# A nanobody against a YqcC family protein from Alteromonas

Target, the YqcC family protein or possibly one domain of it: MYDEILPLLDSLEAQMKHRGLWSNKRPSAAALASTEPFACDSLSFNQWLQFIFIPRFKALILNHRPLPATIAISPAAQVWLADEVAIQKVLTEIDQTVAANASGNIGND

Starting nanobody, numbered sequentially along the chain: QVQLVESGGGLVQAGGSLRLSCAASGFTSSPNLAYWYRQAPGKEREWVAAIMGPRGITRYADSVKGRFTISRDNAKNTVYLQMNSLKPEDTAVYYCNVLQASRDLGTYNYWGQGTQVTVSA

Co-folded model of the target and the binder:
Amino acid sequence: MYDEILPLLDSLEAQMKHRGLWSNKRPSAAALASTEPFACDSLSFNQWLQFIFIPRFKALILNHRPLPATIAISPAAQVWLADEVAIQKVLTEIDQTVAANASGNIGND
Amino acid sequence: QVQLVESGGGLVQAGGSLRLSCAASGFTSSPNLAYWYRQAPGKEREWVAAIMGPRGITRYADSVKGRFTISRDNAKNTVYLQMNSLKPEDTAVYYCNVLQASRDLGTYNYWGQGTQVTVSA
Repeated sequence: MYDEILPLLDSLEAQMKHRGLWSNKRPSAAALASTEPFACDSLSFNQWLQFIFIPRFKALILNHRPLPATIAISPAAQVWLADEVAIQKVLTEIDQTVAANASGNIGND
Repeated sequence: QVQLVESGGGLVQAGGSLRLSCAASGFTSSPNLAYWYRQAPGKEREWVAAIMGPRGITRYADSVKGRFTISRDNAKNTVYLQMNSLKPEDTAVYYCNVLQASRDLGTYNYWGQGTQVTVSA
């Protein structure tokens, strides 16, 4: 559900700001063009969340585009943001909400 | 088409060692984000170890730190789990898991079939 995910993306941003993981410095165009998983060769995980994940996921929602059928961000957060339990919880909720939407079981959730 | 095949499981005495392999094929780029999970009978699947990025940054569950080492050989597209000082509680089916994120935020979550590890007292 788009209306369930937007508040979760706002919560993610708020938690990142609270934890000092939100930057005013935009990465280079080359770094943002990475083809590696989570841009792991050029971005920190919090930079990927801030500059890739959040803006692109919001754009899909605002333009009424289909969400990805498969999303699993929280396992990466367990590795790269191990000390950030609140952020991991929000990402788990996002992963679960996307999975429920892709299954077509929105009415059963 | 992507395939993950685990091998190297078996029966071992407590205190022994095993090395698991996860051979990956069909990826268009090096699989730089790989995990090992395990599932004991009657339990939920739990994360064990991860390796990420070109530098090979690793993380481990507290229950295996100091005993298990994840590694990879990019030339062979293979991920390994070296398991030392094995305990009976390490008995489980061990699964290789690879995540590959697309530019459009889809993550493709690939699992192997699993390999049984049994540690006897």

The site on the target combines a loop from Thr35 to Leu43, a helical face bearing Phe53, Arg56, Phe57 and Leu60, a loop around Thr70, and a helix carrying Val79 and Trp80. At the start, the binder's CDR1 meets the first loop, CDR2 lies near Cys40 and Trp80, and CDR3 runs from Phe38 to the helical face and Thr70.

Every structure and binding outcome here is a computer prediction, with nothing measured. Each round is compared with the parent, the best design up to that point.

## The CDRs around the target's Glu36–Cys40 loop

Round 1 puts lysine in place of the binder's Ser30 and tyrosine in place of Asn32. Engagement with the target likely holds steady, and the parent stays. Position 30 makes no lasting contact either way. Tyr32 trades a hydrogen bond to the target's Glu36 for packing on Cys40, which the binder's Met52 stops touching, so gains and losses may cancel.

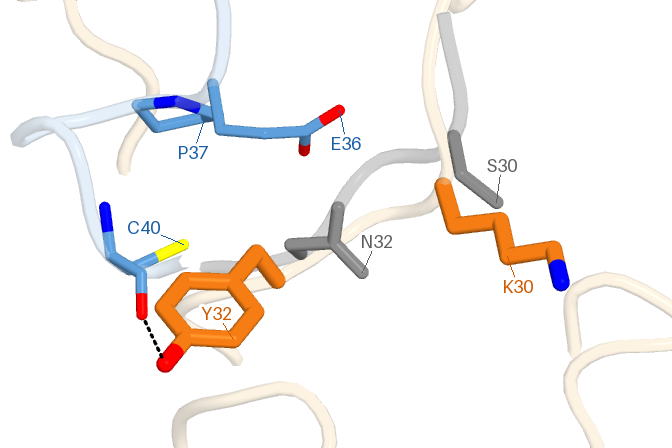
Tyr32 and Lys30 near the target's Glu36, Pro37 and Cys40, with old side chains gray, new ones orange and target residues blue. Each close-up shows one of several predicted models, with close polar atoms joined by dashes; the text goes by what most predictions agree on, which may be fewer bonds.

Round 2 tries serine in place of Arg59 and leucine in place of Ala101. Predicted affinity goes down, and the pair is dropped. Arg59 packs on the target's Val79 and hydrogen-bonds to its backbone, while Ala101 rests on the target's Phe38. The variant has no reliable pose; lost reach at 59 or crowding at 101 could be responsible.

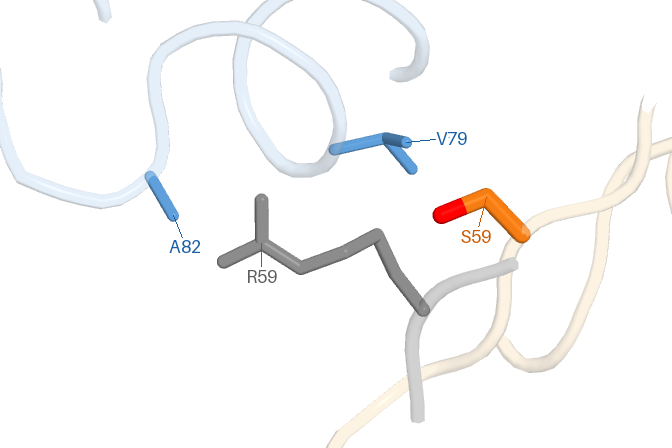
Serine in place of Arg59, with the target's Val79 and Ala82.

Round 3 has isoleucine in place of Met52 and tyrosine in place of Arg103. Put simply, this binder is expected to stick less tightly. Met52 lies against the target's Cys40 and Trp80, and Arg103 makes a backbone hydrogen bond to the target's Arg56. Removing one of two neighboring positive charges looks sensible, but the variant cannot be placed confidently and the two effects cannot be separated.

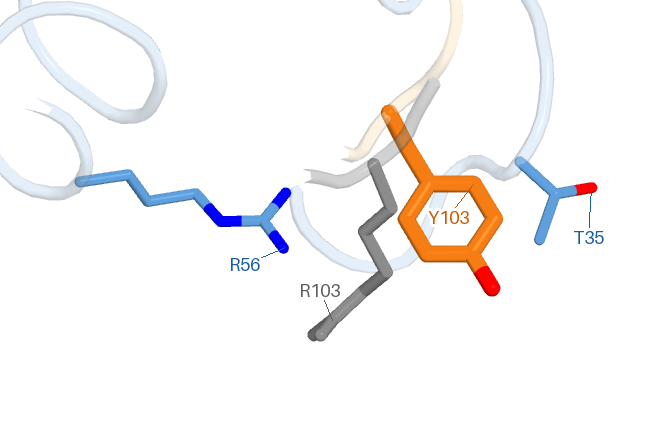
Tyrosine in place of Arg103, with the target's Thr35 and Arg56.

Round 4 brings asparagine in place of Leu33 and isoleucine in place of Leu99. This binder is predicted to bind more strongly and becomes the parent. Position 33 still packs on the target's Pro37 and Phe38, and position 99 on Phe38. The binder's Arg103 no longer sits near the like charge of Arg56, though Asn32 loses its hydrogen bond and Leu105 its contact with the target's Phe53. These contacts do not clearly explain the gain.

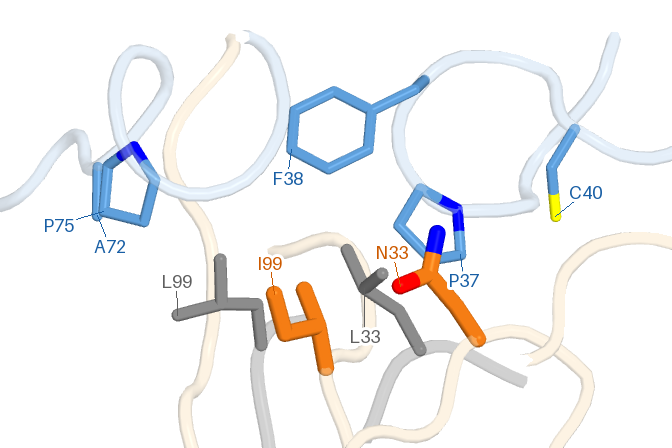
Asn33 and Ile99, with the target's Pro37, Phe38, Cys40, Ala72 and Pro75.

## The CDR3 contacts and the edge of CDR2

Round 5 sets tryptophan in place of Ala101 and lysine in place of Leu105. The variant is dropped, with weaker predicted binding. In the parent, Ala101 now touches the target's Pro37, and Leu105 lies on its Arg56 and Phe57. No dependable pose emerges, and either the bulky ring or a positive charge beside Arg56 might be the cause.

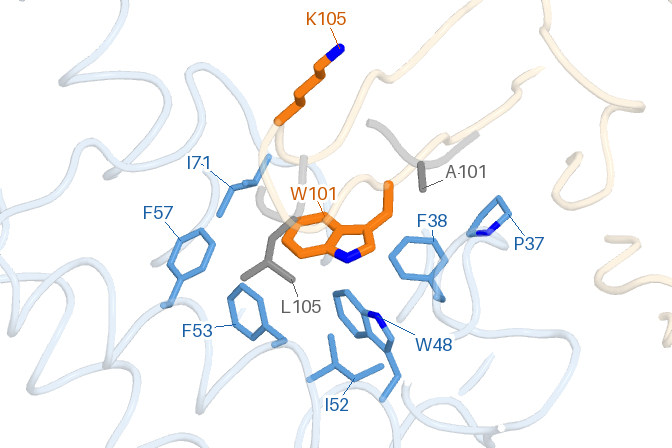
Trp101 and Lys105, with target residues including Pro37, Phe38, Phe53 and Phe57.

Round 6 tests glutamate in place of Leu105 alone. Engagement likely fades sharply, and the parent stands. Glutamate might seem a natural partner for the target's Arg56, yet the model finds no convincing pose. I infer that this spot, beside the target's Phe57, calls for nonpolar packing and makes a charge costly to bury.

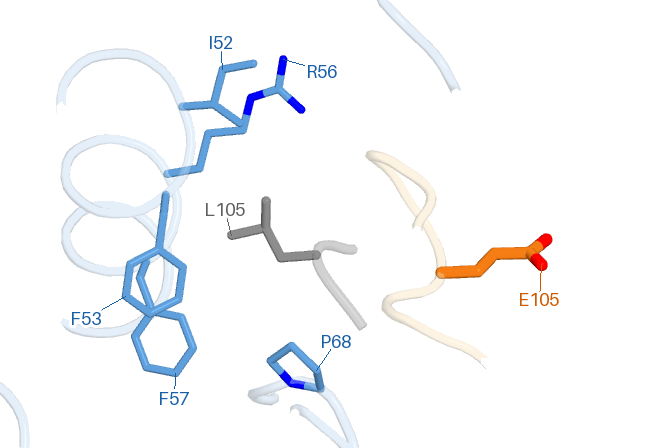
Glutamate in place of Leu105, laid onto the parent's pose, with the target's Phe53, Arg56 and Phe57.

Round 7 puts glutamate in place of the binder's Ile57. Predicted affinity is flat, so isoleucine stays. It only grazes the target's Trp80, whereas glutamate packs against the ring. This is probably a rim position where a carboxylate can stay in water.

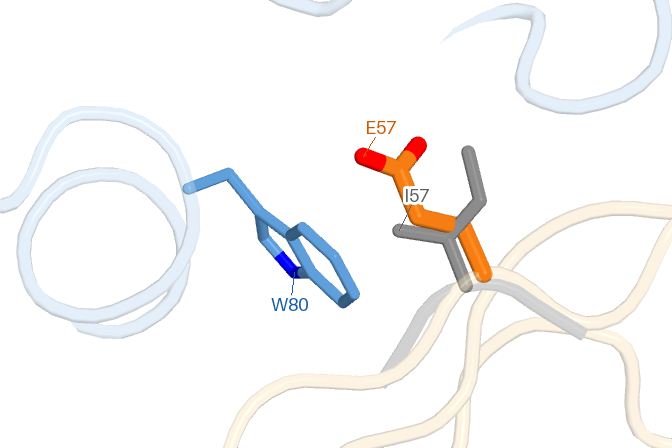
Glutamate in place of Ile57, with the target's Trp80.

Round 8 tries arginine in place of Thr107. The binder is expected to stick far less tightly, and arginine is discarded. Thr107 packs on the target's Phe38 while its backbone hydrogen-bonds with the target's Thr70. The variant has no trustworthy pose, which suggests that a long, charged side chain cannot fit where the chains run so close.

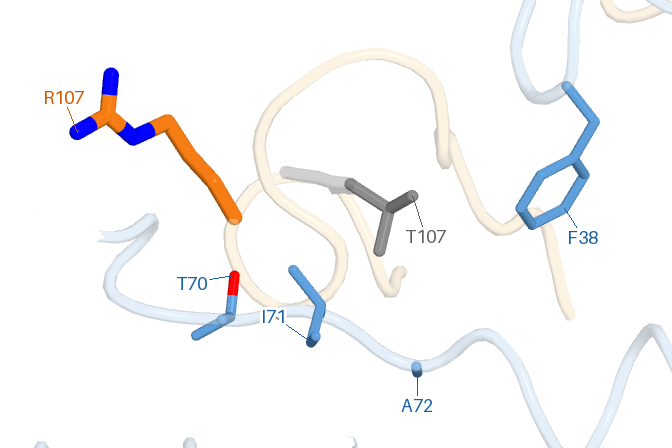
Arginine in place of Thr107, laid onto the parent's pose, with the target's Phe38, Thr70, Ile71 and Ala72.

## CDR2 and CDR1 beside the target's Cys40 and Trp80

Round 9 has lysine in place of Met52. This binder is predicted to bind far more strongly and takes over as parent. Lysine packs on the target's Cys40 and Trp80 just as methionine does, and the binder's Leu105 regains the target's Phe53. Its flexible carbon chain presumably preserves the fit while the amine finds favorable surroundings, but no new hydrogen bond or salt bridge accounts for so large a gain.

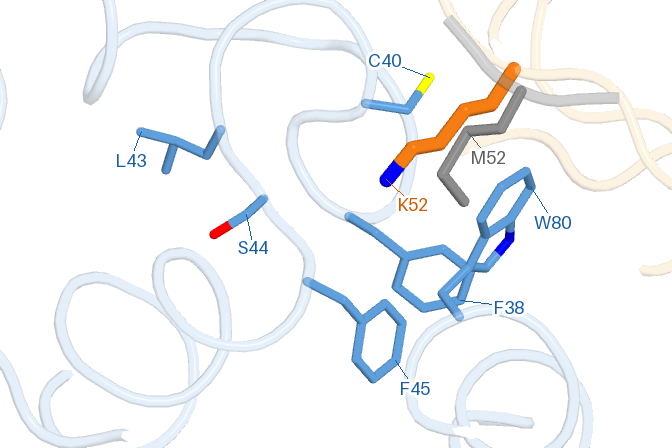
Lysine in place of Met52, with target residues including Phe38, Cys40, Leu43 and Trp80.

Round 10 places isoleucine where Asn33 was. The prediction is no gain and no loss, so the parent is unchanged. Asparagine by now touches only the target's Pro37; isoleucine adds Phe38 and Cys40, and the binder's Tyr35 reaches Trp80. Against that, Ile99 leaves Phe38 and Thr107 loses a hydrogen bond to the target's Thr70, perhaps offsetting the extra packing.

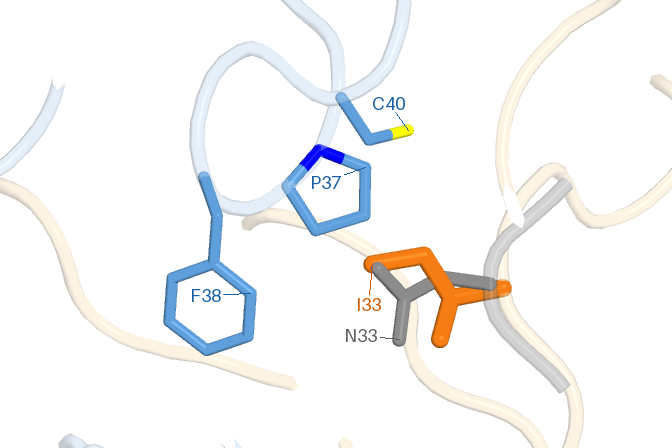
Isoleucine in place of Asn33, with the target's Pro37, Phe38 and Cys40.

Round 11 restores leucine in place of Asn33. Engagement likely intensifies, and this becomes the parent. Leu33 spans the target's Pro37, Phe38 and Trp80, although Ile99 slips off Phe38 and Leu105 off the target's Phe57. Since isoleucine gives no benefit, shape seems to matter as well as hydrophobicity: leucine branches farther out and reaches Trp80. This also hints that Ile99 drives the gain in round 4, though it is never tested alone.

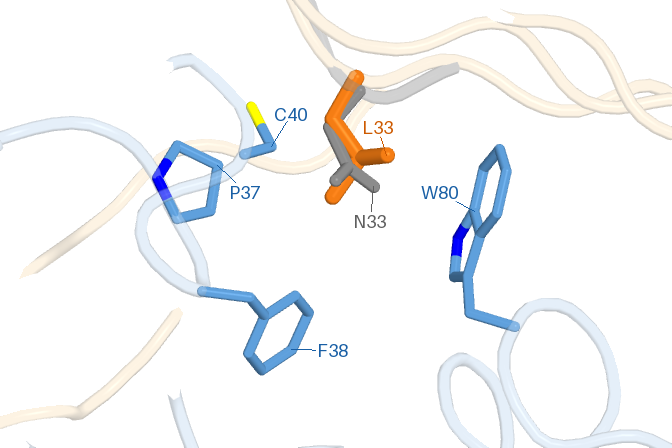
Leucine in place of Asn33, with the target's Pro37, Phe38, Cys40 and Trp80.

## CDR3 on the helical face, CDR1 on Pro37 and Val79

Round 12 introduces phenylalanine in place of both Leu105 and Gly106. Predicted affinity falls, and neither is kept. Phe105 adds the target's Phe57 and Leu60 to leucine's contacts, and Phe106 packs on Leu60, Pro68 and Ile71, where glycine makes only glancing contact. However, the binder's Thr107 loses its hydrogen bonds to the backbone of the target's Thr70 and Ile71. The added bulk may pry that pairing apart.

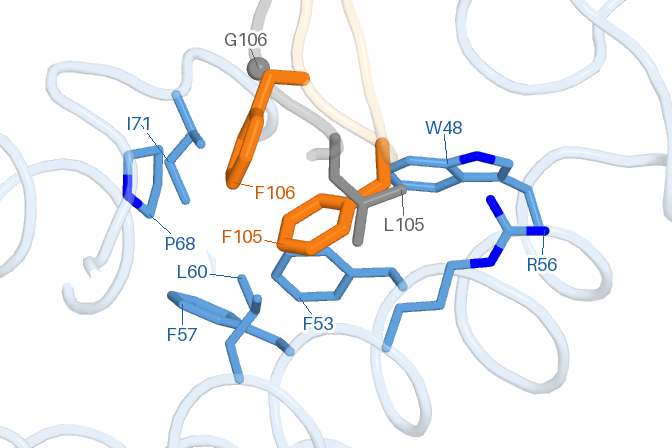
Phe105 and Phe106, with target residues including Phe53, Phe57, Leu60, Pro68 and Ile71.

Round 13 tries proline in place of Leu33. Put simply, the modelled grip becomes much weaker, and leucine stays. Proline keeps only the target's Phe38, giving up Pro37 and Trp80. The pose shifts and the binder's Asn32 loses the target's Glu36, which new contacts from Arg59 and Ile99 evidently do not make up for. Proline's short ring and constrained backbone may both contribute.

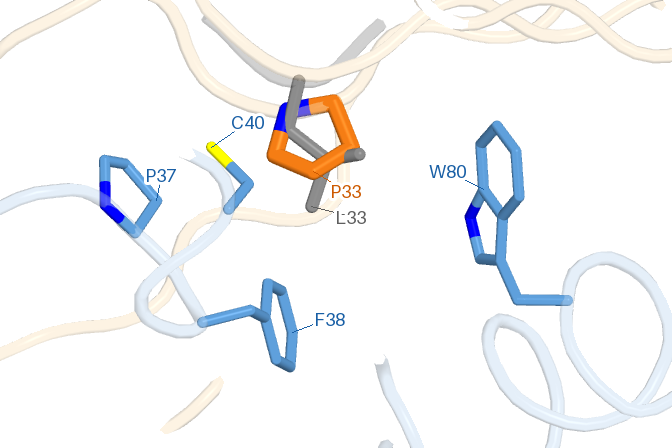
Proline in place of Leu33, with the target's Pro37, Phe38, Cys40 and Trp80.

Round 14 puts serine in place of the binder's Tyr35. This variant is predicted to bind more weakly than the parent and is set aside. Tyrosine packs on the target's Val79 and hydrogen-bonds to Trp80; serine has a hydroxyl too, but apparently lacks the reach for any stable contact. The binder's Asn32, Asp104 and Thr107 also lose contacts.

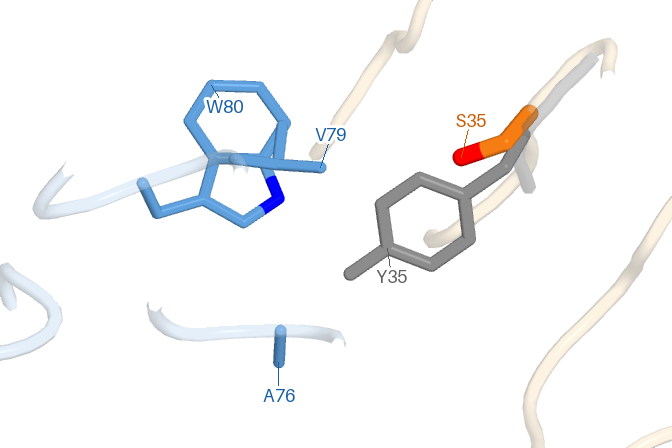
Serine in place of Tyr35, with the target's Ala76, Val79 and Trp80.

Round 15 has asparagine in place of Ala101. It is rejected, with much poorer predicted binding. Asparagine keeps the target's Pro37 and even adds a hydrogen bond to the backbone of the target's Thr35. Meanwhile the binder's Asp104 leaves the target's Leu60, and Thr107 swaps its hydrogen bond from Ile71 to Ala72. The larger side chain may nudge CDR3 out of position.

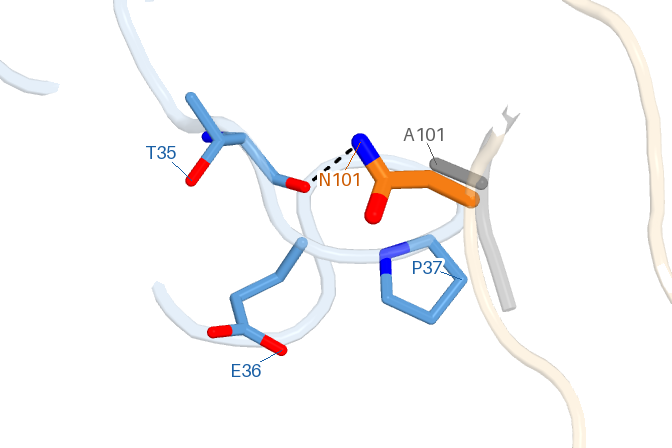
Asparagine in place of Ala101, with the target's Thr35, Glu36 and Pro37.

Round 16 tests threonine in place of Ala101. Engagement likely fades, less steeply than with asparagine, and alanine remains. Threonine still packs on the target's Pro37, but Asp104 again loses Leu60, and Thr107 makes the same swap and leaves the target's Phe38. All four larger residues tried at 101, two of them in pairs, are consistent with limited room there.

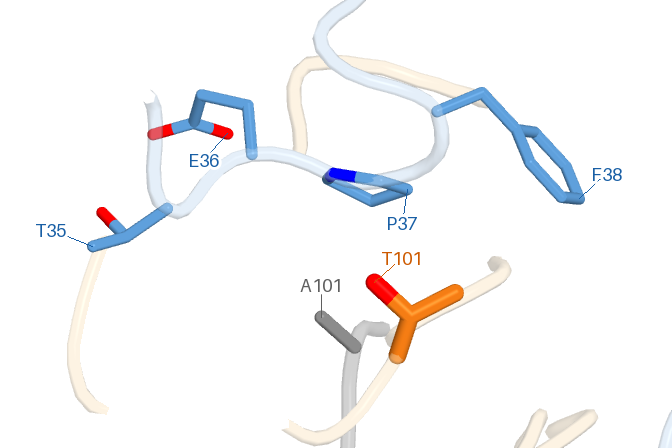
Threonine in place of Ala101, with the target's Thr35, Glu36, Pro37 and Phe38.

Round 17 sets proline in place of the binder's Tyr35. Predicted affinity drops steeply, and tyrosine is retained. Proline just brushes the target's Val79 and offers Trp80 no hydrogen bond, while Asp104 and Thr107 each lose a contact. It probably fares worse than serine because it also disturbs the nanobody's β-strand.

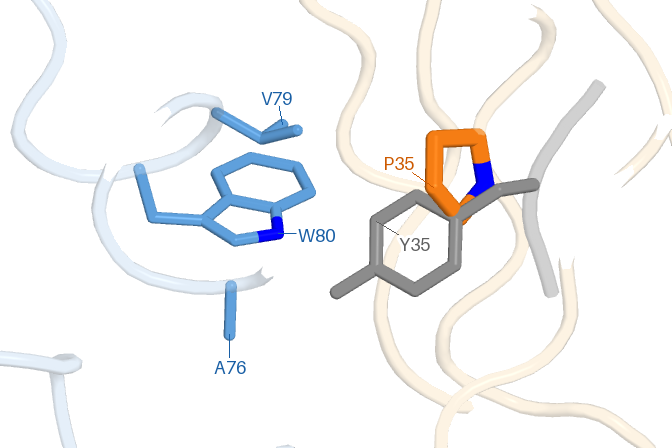
Proline in place of Tyr35, with the target's Ala76, Val79 and Trp80.

## Around the target's Trp80 and Leu60

Round 18 combines arginine in place of Lys52 with serine in place of Asp104. The binder is expected to hold less tightly, so the parent stays. Arginine keeps the target's Cys40 and Trp80 and adds hydrogen bonds to the backbone of Phe38 and Leu43. Serine gives up aspartate's packing on the target's Leu60 and hardly reaches Pro68. Either could be responsible, so this does not establish that arginine itself is harmful.

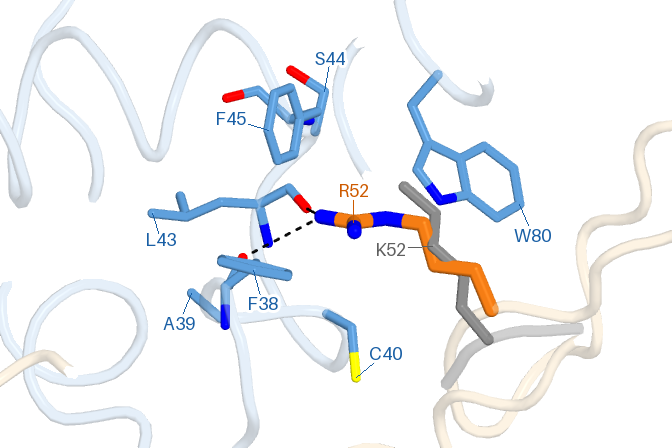
Arginine in place of Lys52, with target residues including Phe38, Cys40, Leu43 and Trp80.

Round 19 puts tryptophan in place of both Leu33 and Tyr35. This binder is predicted to bind far more weakly and is not carried forward. Both parent residues contact the target's Trp80, and two indole rings there may simply be too bulky, though no pose is certain enough to check.

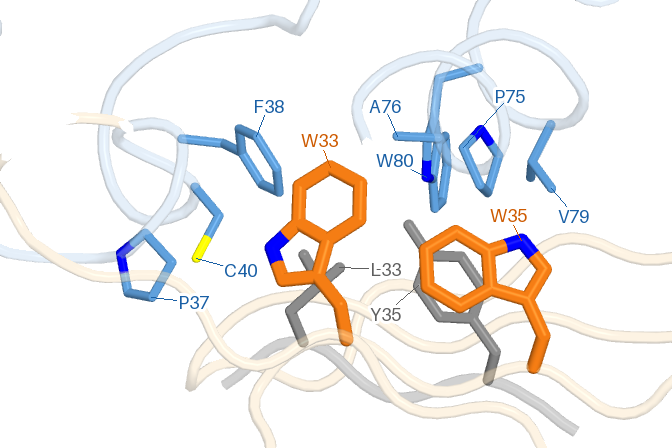
Trp33 and Trp35, with target residues including Pro37, Phe38, Val79 and Trp80.

## What the target wants

The best design comes from round 11. It differs from the start by lysine in place of Met52 and isoleucine in place of Leu99, and is predicted to bind far better, with a confidently modelled interface.

Final nanobody: QVQLVESGGGLVQAGGSLRLSCAASGFTSSPNLAYWYRQAPGKEREWVAAIKGPRGITRYADSVKGRFTISRDNAKNTVYLQMNSLKPEDTAVYYCNVIQASRDLGTYNYWGQGTQVTVSA

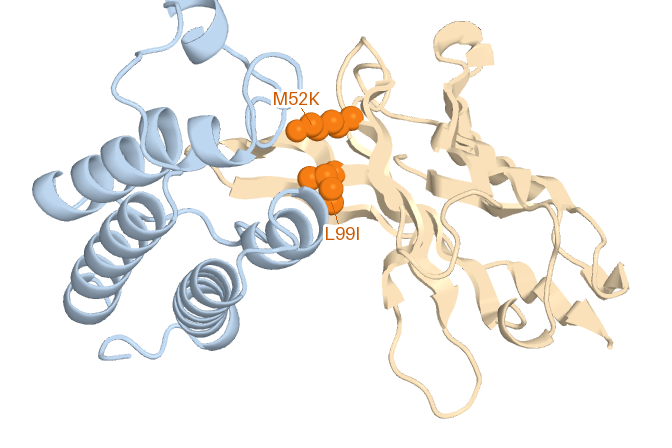
The final complex, with the target pale blue, the binder pale orange and the side chains that differ from the start as orange spheres.

The predictions favor a binder that gathers around the target's Val79 and Trp80. Lysine at 52, lying on Cys40 and Trp80, gives the largest single gain. Leucine at 33 links Trp80 to Pro37 and Phe38, and tyrosine at 35 supplies both packing and a hydrogen bond. The binder's Trp47, Ala50 and Arg59 complete this patch, though none is tested alone.

In CDR3, the predictions favor isoleucine at 99 and a small alanine at 101 against the target's Pro37, a nonpolar leucine at 105 on the helical face, and a compact threonine at 107 that preserves backbone pairing with the target's Thr70. Binder positions 30, 32 and 57 appear more tolerant.

They disfavor proline at 33 or 35, a short side chain at 35, larger residues at 101, charge at 105, arginine at 107, and paired bulky aromatics at 33 and 35 or at 105 and 106. Extra contacts often bring no predicted benefit here, especially when they come at the expense of Thr107's hydrogen bonds.